A phenylalanine flanked by acidic side chains stands out on a helix of the target, the HicB protein from Alphaproteobacteria. The binder is a 126-residue nanobody.

Target sequence: MRLYKGYSGSLEFNDEDMVFHGRVLGIRDIVTFEAESADELVKAFHDSVDDYLAFCKERGTEPQKPYSGKLALRTTPEIHALLSKAAANDGKSVNQWISDTLAEVAQKRVDDGSTKVRTRAH

Starting nanobody: QVQLQESGGGLVQAGGSLRLSCAASERTSSRNAMGWFRQGPGKEREFAAAIDWGGRITYYADSVKGRFTISRDNDKNTVYLQMNSLKPDDTAVYYCAAGRLFFYPDGSPYLRASYWGQGTQVTVSS

Structure prediction before any mutation:
């Protein structure tokens, strides 16, 4: 499923109850959602994430994230200079330029690799 | 918005039975779990029972397990609490609730209620 507020969901169809069952991924708490149709499914997922965030706020806890968004990069002085020049040419910080560039490249690689659709067992 | 209306409360002798009902006005776009909380005299509101939206998963507080049975009829948007072998300690205002079941990593359930009924009094005489 497409990310919503930084979360993804798993999905399984149960043919005993004819219902899609999903789970919010990357958190230790168990948050599930259910839908009888694709139209309901996206809203059910979004609602489950919104309810999780509200639950965390009420508990006074920070919501768990599957990924921090922070990476450490070790590279060469020569590559660092190239990155600095490329970022300056685009009017961006080095960090912003790297983030934007990697997002585009990573999305292409995920799209190229995602020609198969899988149902995940829970 | 879900509006919840309880019914079926009343006075009963110890060892007796009551059946509570809770009708929801309409289903939201999300599939809510439903359940019952209760508040005895001088006590804080406590969880009693919950059922997931599909009726497949039920959970009970230890104090009522084996005596209370929760069920639901999604066609009527109604949840039921069958209370058997009632004790004076079961005397409370019983509140219907609708919301989401969360589970802690150890599998313990938590019903986060977003909607509440007005409550119905259950009094168990000795």
């Amino acid at each position: 499923m497409r990310l919503y507020k930084g979360y993804s969901g798993s999905l399984e169809f149960n043919d005993e109850d004819m219902v899609f069952h999903g789970r919010v991924l990357g958190i230790r708490d168990i948050v599930t959602f259910e839908a009888e149709s694709a139209d309901e499914l996206v809203k059910a997922f979004h609602d489950s994430v919104d309810d999780y965030l509200a639950f965390c706020k009420e508990r006074g806890t920070e919501p768990q994230k599957p990924y921090s968004g922070k990476l450490a990069l070790r590279t060469t002085p020569e590559i660092h200079a190239l990155l600095s020049k490329a970022a300056a040419n685009d009017g961006k910080s080095v960090n912003q330029w790297i983030s934007d560039t990697l997002a585009e490249v990573a999305q292409k690689r995920v799209d190229d690799g995602s020609t198969k659709v899988r149902t995940r067992a829970h | 918005q879900v509006q919840l209306q309880e019914s079926g409360g009343g006075l009963v002798q110890a060892g007796g039975s009551l059946r509570l009902s809770c009708a929801a006005s309409e289903r939201t776009s999300s599939r809510n779990a439903m359940g019952w909380f209760r508040q005895g005299p001088g006590k804080e509101r406590e969880f009693a029972a919950a059922i997931d939206w599909g009726g497949r998963i039920t959970y009970y507080a230890d104090s009522v397990k084996g005596r209370f049975t929760i069920s639901r009829d999604n066609d009527k948007n109604t949840v039921y609490l069958q209370m058997n072998s009632l004790k004076p300690d079961d005397t409370a205002v019983y509140y219907c609730a609708a919301g989401r079941l969360f589970f802690y990593p150890d599998g313990s359930p938590y019903l986060r209620a977003s909607y509440w009924g007005q409550g119905t009094q259950v009094t168990v005489s000795s």

Every structure and every effect on binding here is a computational judgment, not a measurement. Numbering is sequential along each chain and follows no antibody scheme.

At the start, the binder's CDR3 gathers F102, Y104, Y110 and R112 around that phenylalanine, target F55, while CDR1 and CDR2 reach toward target E34 and its surroundings. Each round mutates the template, meaning the best design so far.

Does F103P leave the nanobody binding better or worse than the template? Worse, by prediction. Binder F103 rests against target I30, and their backbones share a hydrogen bond. With proline, the complex has no reliable pose. Proline lacks both the aromatic ring and a backbone NH, so it may spoil the packing and the pairing together.

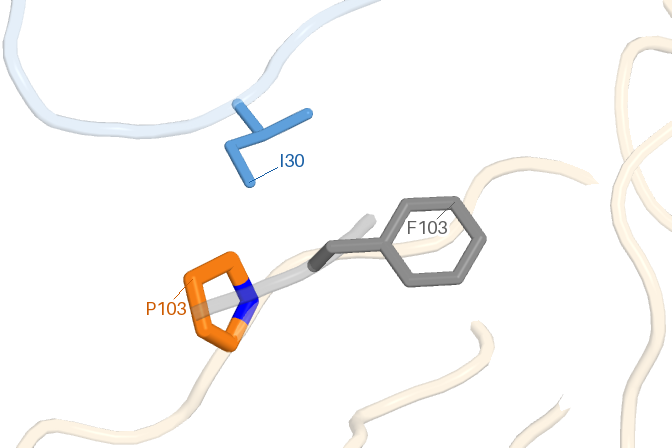
F103P beside target I30, with the old side chain gray, the new one orange and target residues blue. Here and below, any dashes link polar atoms that lie close in one sampled model; the discussion ignores those that don't recur across predictions.

Would S29R with P105N hurt the binder's grip? Yes, predicted binding weakens. In the template, binder S29 touches target K43 and binder P105 lies against target R28; the variant cannot be placed with confidence. Arginine may be repelled by K43, or losing proline may loosen CDR3, but this round cannot separate the two.

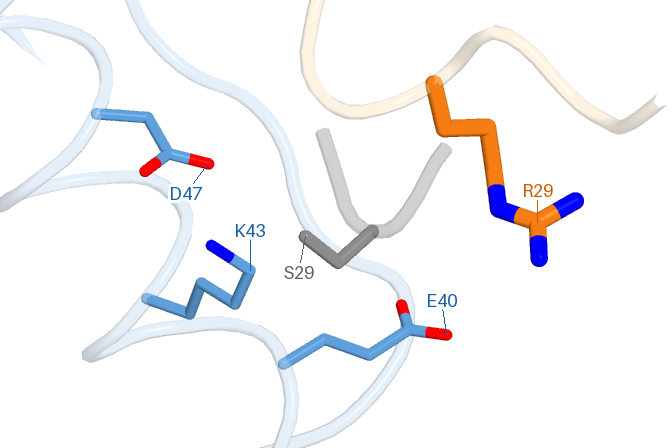
S29R near target E40, K43 and D47, with the variant overlaid on the template's pose.

Would R112N be worth keeping? No, predicted binding falls sharply. Binder R112 forms salt bridges with target D51 and E58 and leans on F55. Short, neutral asparagine probably cannot span this stretch of helix, and no dependable pose emerges.

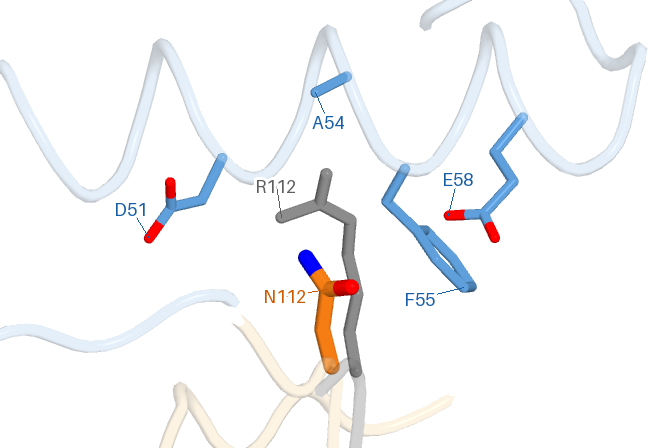
R112N facing target D51, A54, F55 and E58.

Does pairing R31Y with R112N make a better or a worse binder? A worse one, as modelled. Besides the helix contacts of R112, this gives up binder R31, which forms salt bridges with target E36 and E40. The drop is milder than with R112N alone, but the variant's placement is too uncertain to show why.

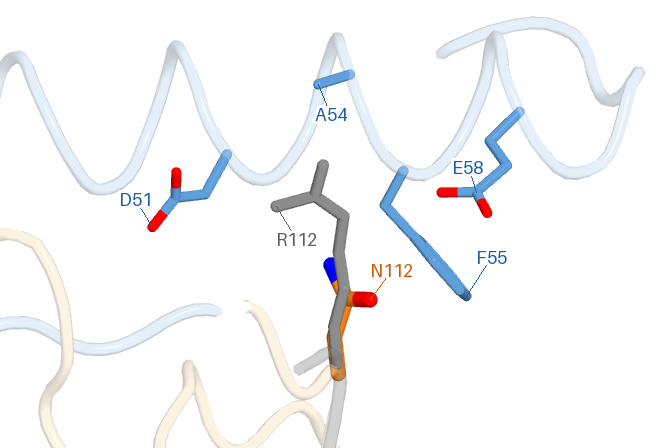
R112N, one mutation of the pair, beside target D51, A54, F55 and E58.

What affinity change is expected from F102I with R112Y? A large increase, and this variant becomes the template. Binder I102 keeps the phenylalanine's contacts with target V31 and F55 but lets go of D51 and Y52. Binder Y112 trades salt bridges for packing along target D51, A54, F55 and E58, suggesting that a broad ring suits this helix face.

CDR1 also shifts: binder R31 leaves target E36 and E40 for a salt bridge with D47, to which binder S30 gains a hydrogen bond. Neither mutation can be credited alone.

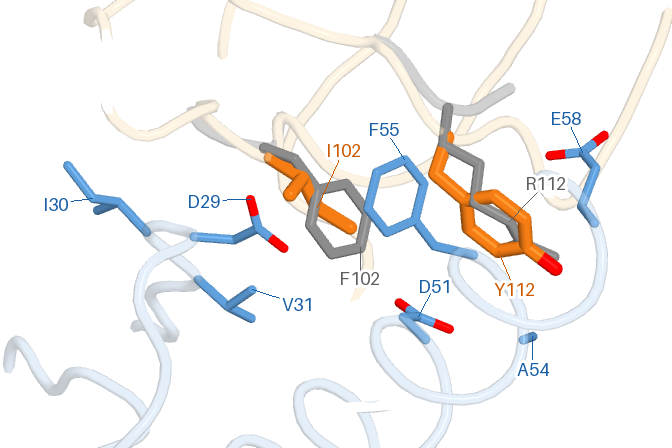
F102I and R112Y among target D29, I30, V31, D51, A54, F55 and E58.

Is binding better or worse with D52N? It is predicted to be worse. Binder D52 sits near the like charge of target E34, whereas asparagine hydrogen-bonds to E34, as do the backbones of binder W53 and G54. However, binder R31 loses its hold on target D47 and its packing on D51, which may outweigh the local gain.

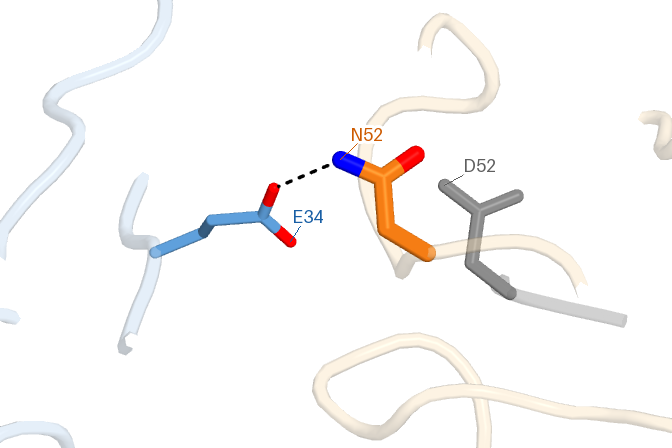
D52N next to target E34.

Would Y112N loosen the binder's hold? Yes, modelled binding is far weaker. The template's tyrosine lies along target D51, A54, F55 and E58, while the variant finds no convincing pose. Asparagine again seems too small to cover this surface.

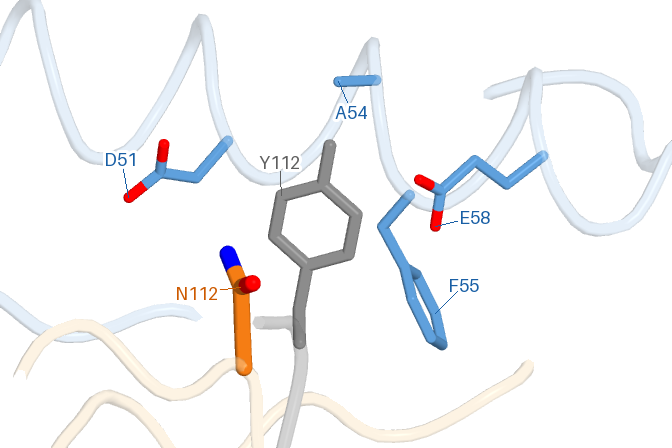
Y112N opposite target D51, A54, F55 and E58.

Is W53F worth adopting? Not especially; predicted binding barely changes, so tryptophan stays. In this template binder W53 has no consistent target contact, and phenylalanine only grazes target E34, so little appears to be lost or gained.

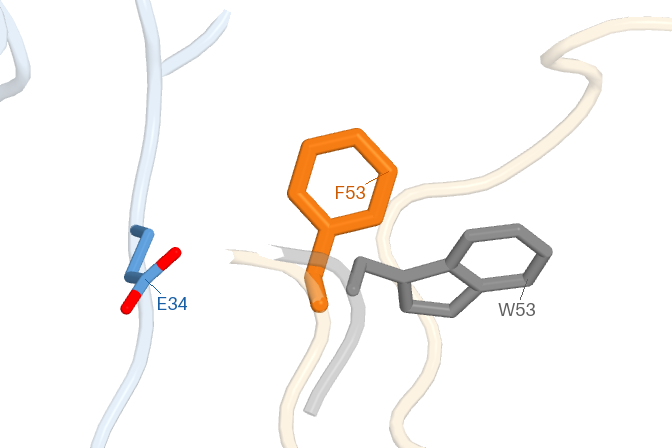
W53F near target E34.

Does Y110F turn this into a better or a worse binder? Neither; it is computed to be comparable, and tyrosine stays. The binder's ring still meets target F55, though its hydrogen bond to E58 and contact with R59 disappear, as does the packing of binder Y112 on E58. The hydroxyl therefore looks dispensable.

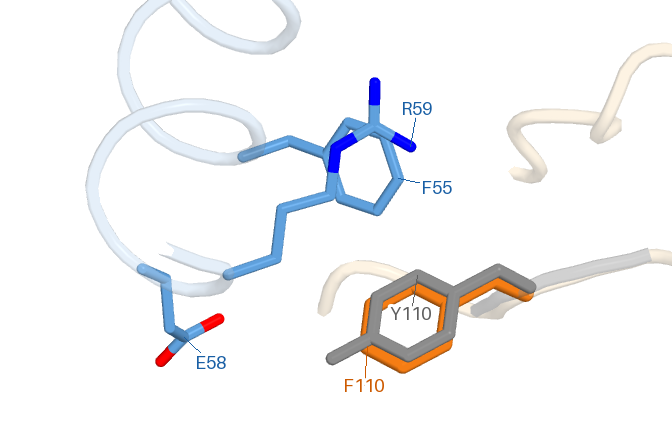
Y110F with target F55, E58 and R59.

How is affinity expected to change with F103W plus Y112D? It drops steeply, and no trustworthy pose remains. Aspartate replaces the binder's ring with a negative charge near target D51 and E58, a likely source of repulsion. The larger tryptophan might also disturb the fit against target I30, but its share is unknown.

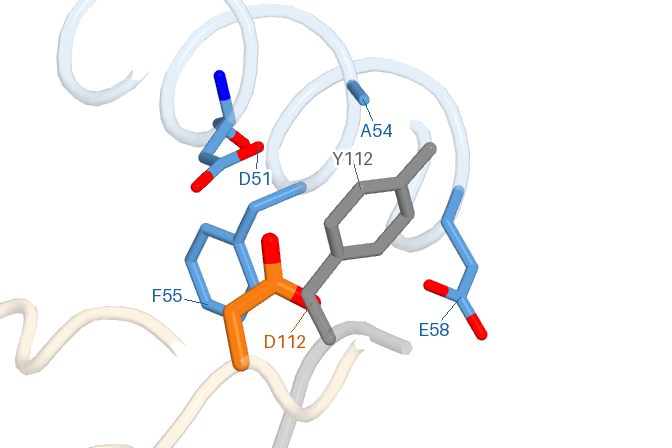
Y112D, one mutation of the pair, near target D51, A54, F55 and E58.

Does G54S leave binding better or worse? Better, by prediction, and the mutation joins the template. Neither glycine nor serine at this CDR2 position touches the target consistently, so the contacts do not explain the gain. Serine might restrain a flexible loop.

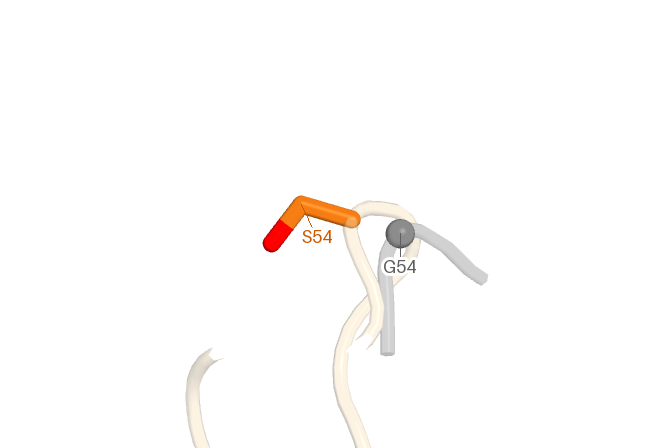
G54S in the binder, with no target residue close enough to draw.

Would R27D with Y104A hurt the grip? Yes, binding is predicted to weaken. Binder position 27 loses its salt bridge to target E36, and position 104 leaves target F55 and merely brushes D29. Binder R31 picks up E36, but binder S30 parts from target A44 and D47. Either mutation could be responsible.

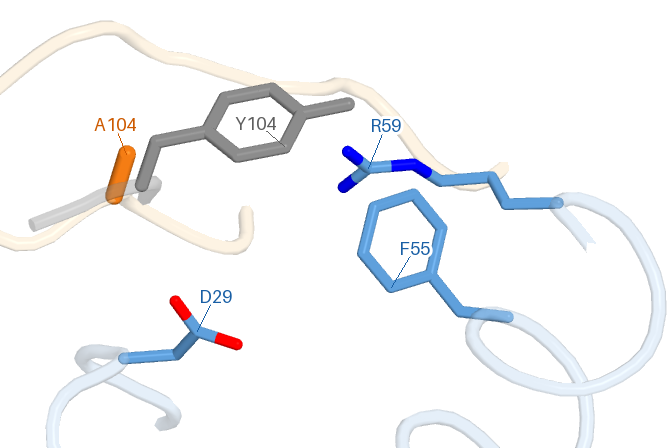
Y104A amid target D29, F55 and R59.

Would W53I with Y104N be worth carrying forward? No, computed binding declines. In the current template, binder W53 nestles against target D17, V19 and E34, contacts that isoleucine does not sustain. Binder N104 exchanges packing on target F55 for a hydrogen bond to R59. Binder R56 also loses its salt bridge to target D17, and binder S30 its contact with target A44. The loss of either ring may matter.

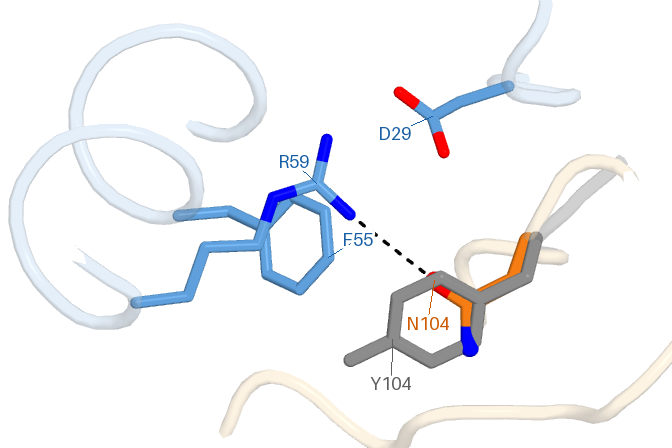
Y104N alongside target D29, F55 and R59.

Does N32S make a better or a worse binder? Neither; predicted binding stays comparable, and the template is unchanged. This CDR1 position has no lasting target contact with either side chain. Binder S30 slips off target A44, apparently at little cost.

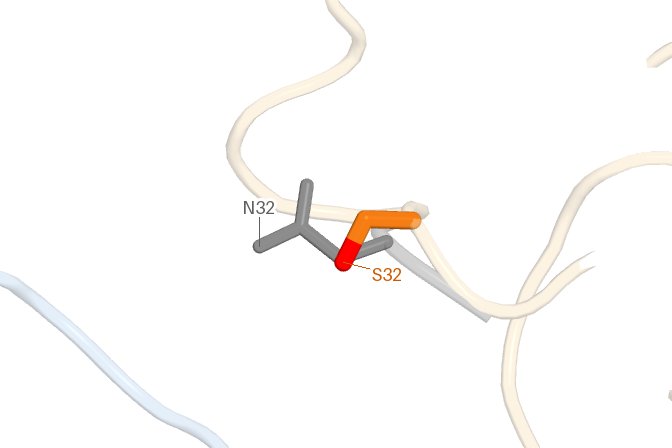
N32S in the binder, with no target residue near enough to show.

What is the expected affinity change for L101V? A decrease. Both leucine and valine at this binder position only skim target I30, so the contacts offer no explanation. Valine branches closer to the backbone and might alter the shape of CDR3.

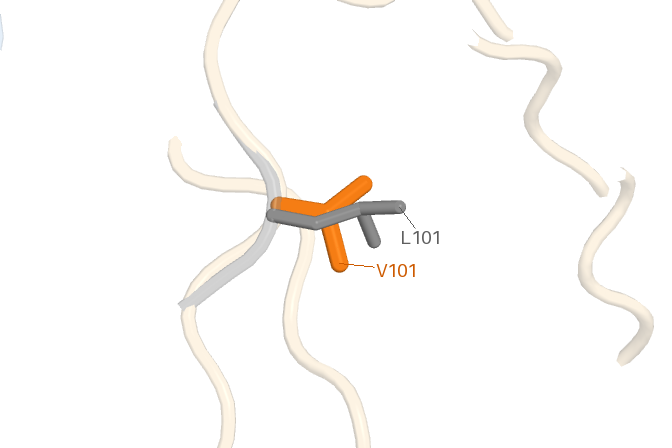
L101V in the binder, with no target residue within drawing range.

Does Y112E bind better or worse than the template? Far worse, as modelled, with no well-defined pose. Glutamate removes the binder's ring from target A54 and F55 and would put an acid beside D51 and E58. Lost packing and charge repulsion probably both contribute.

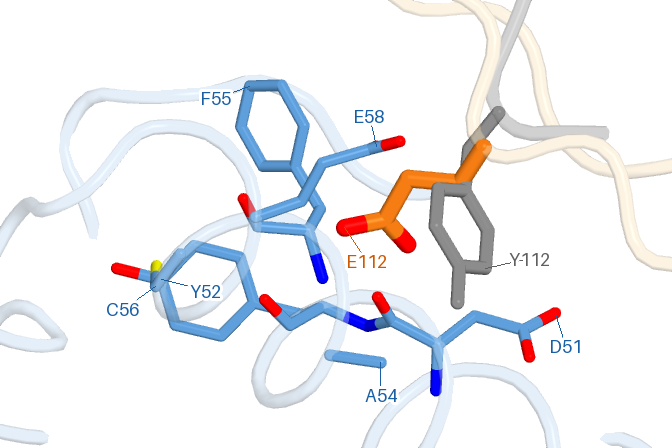
Y112E overlaid on the template's pose, near target D51, Y52, A54, F55, C56 and E58.

Would R27I with Y110N weaken the binder's hold? Yes, the predicted loss is large. Binder I27 cannot keep the salt bridge to target E36. Binder N110 still touches target F55 but loses the hydrogen bond to E58, and binder S30 leaves target A44. Since Y110F sheds that hydrogen bond harmlessly, the missing ring or salt bridge is the likelier cause.

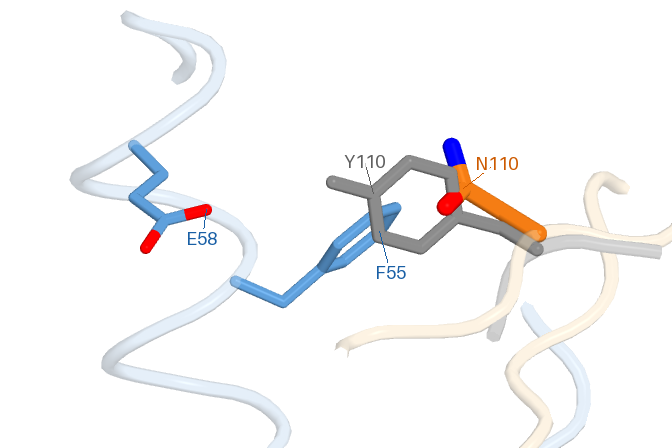
Y110N beside target F55 and E58.

The best design overall carries G54S, F102I and R112Y. It has a confidently modelled interface and is predicted to bind far better than the start.

Final nanobody: QVQLQESGGGLVQAGGSLRLSCAASERTSSRNAMGWFRQGPGKEREFAAAIDWSGRITYYADSVKGRFTISRDNDKNTVYLQMNSLKPDDTAVYYCAAGRLIFYPDGSPYLYASYWGQGTQVTVSS

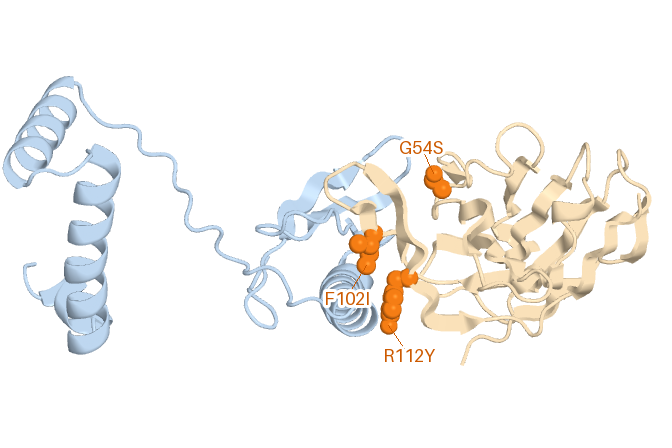
The whole final complex, with the target pale blue, the binder pale orange and the side chains changed by G54S, F102I and R112Y as orange spheres.

The predictions favor a binder that surrounds target F55 with aromatic and nonpolar side chains: I102, Y104, Y110 and Y112. Tyrosine at 112, introduced together with isoleucine at 102, covers the helix from target D51 to E58, while either tyrosine or phenylalanine serves at 110. Next to this cluster, binder F103 pairs its backbone with target I30, and leucine is preferred to valine at binder position 101.

Around that core, the favored design meets the target's acids with arginines: binder R27 with E36, R31 with D47 and D51, R56 with D17, and R100 with D51. None of these is tested alone. In CDR2, the predictions favor aspartate over asparagine at 52 and serine over glycine at 54, and they accept either aromatic tried at 53.

Above all, they argue against asparagine or an acid at binder position 112. They also disfavor proline at 103 and, on the less certain evidence of paired mutations, removing the rings at 53, 104 or 110 or the positive charge at 27.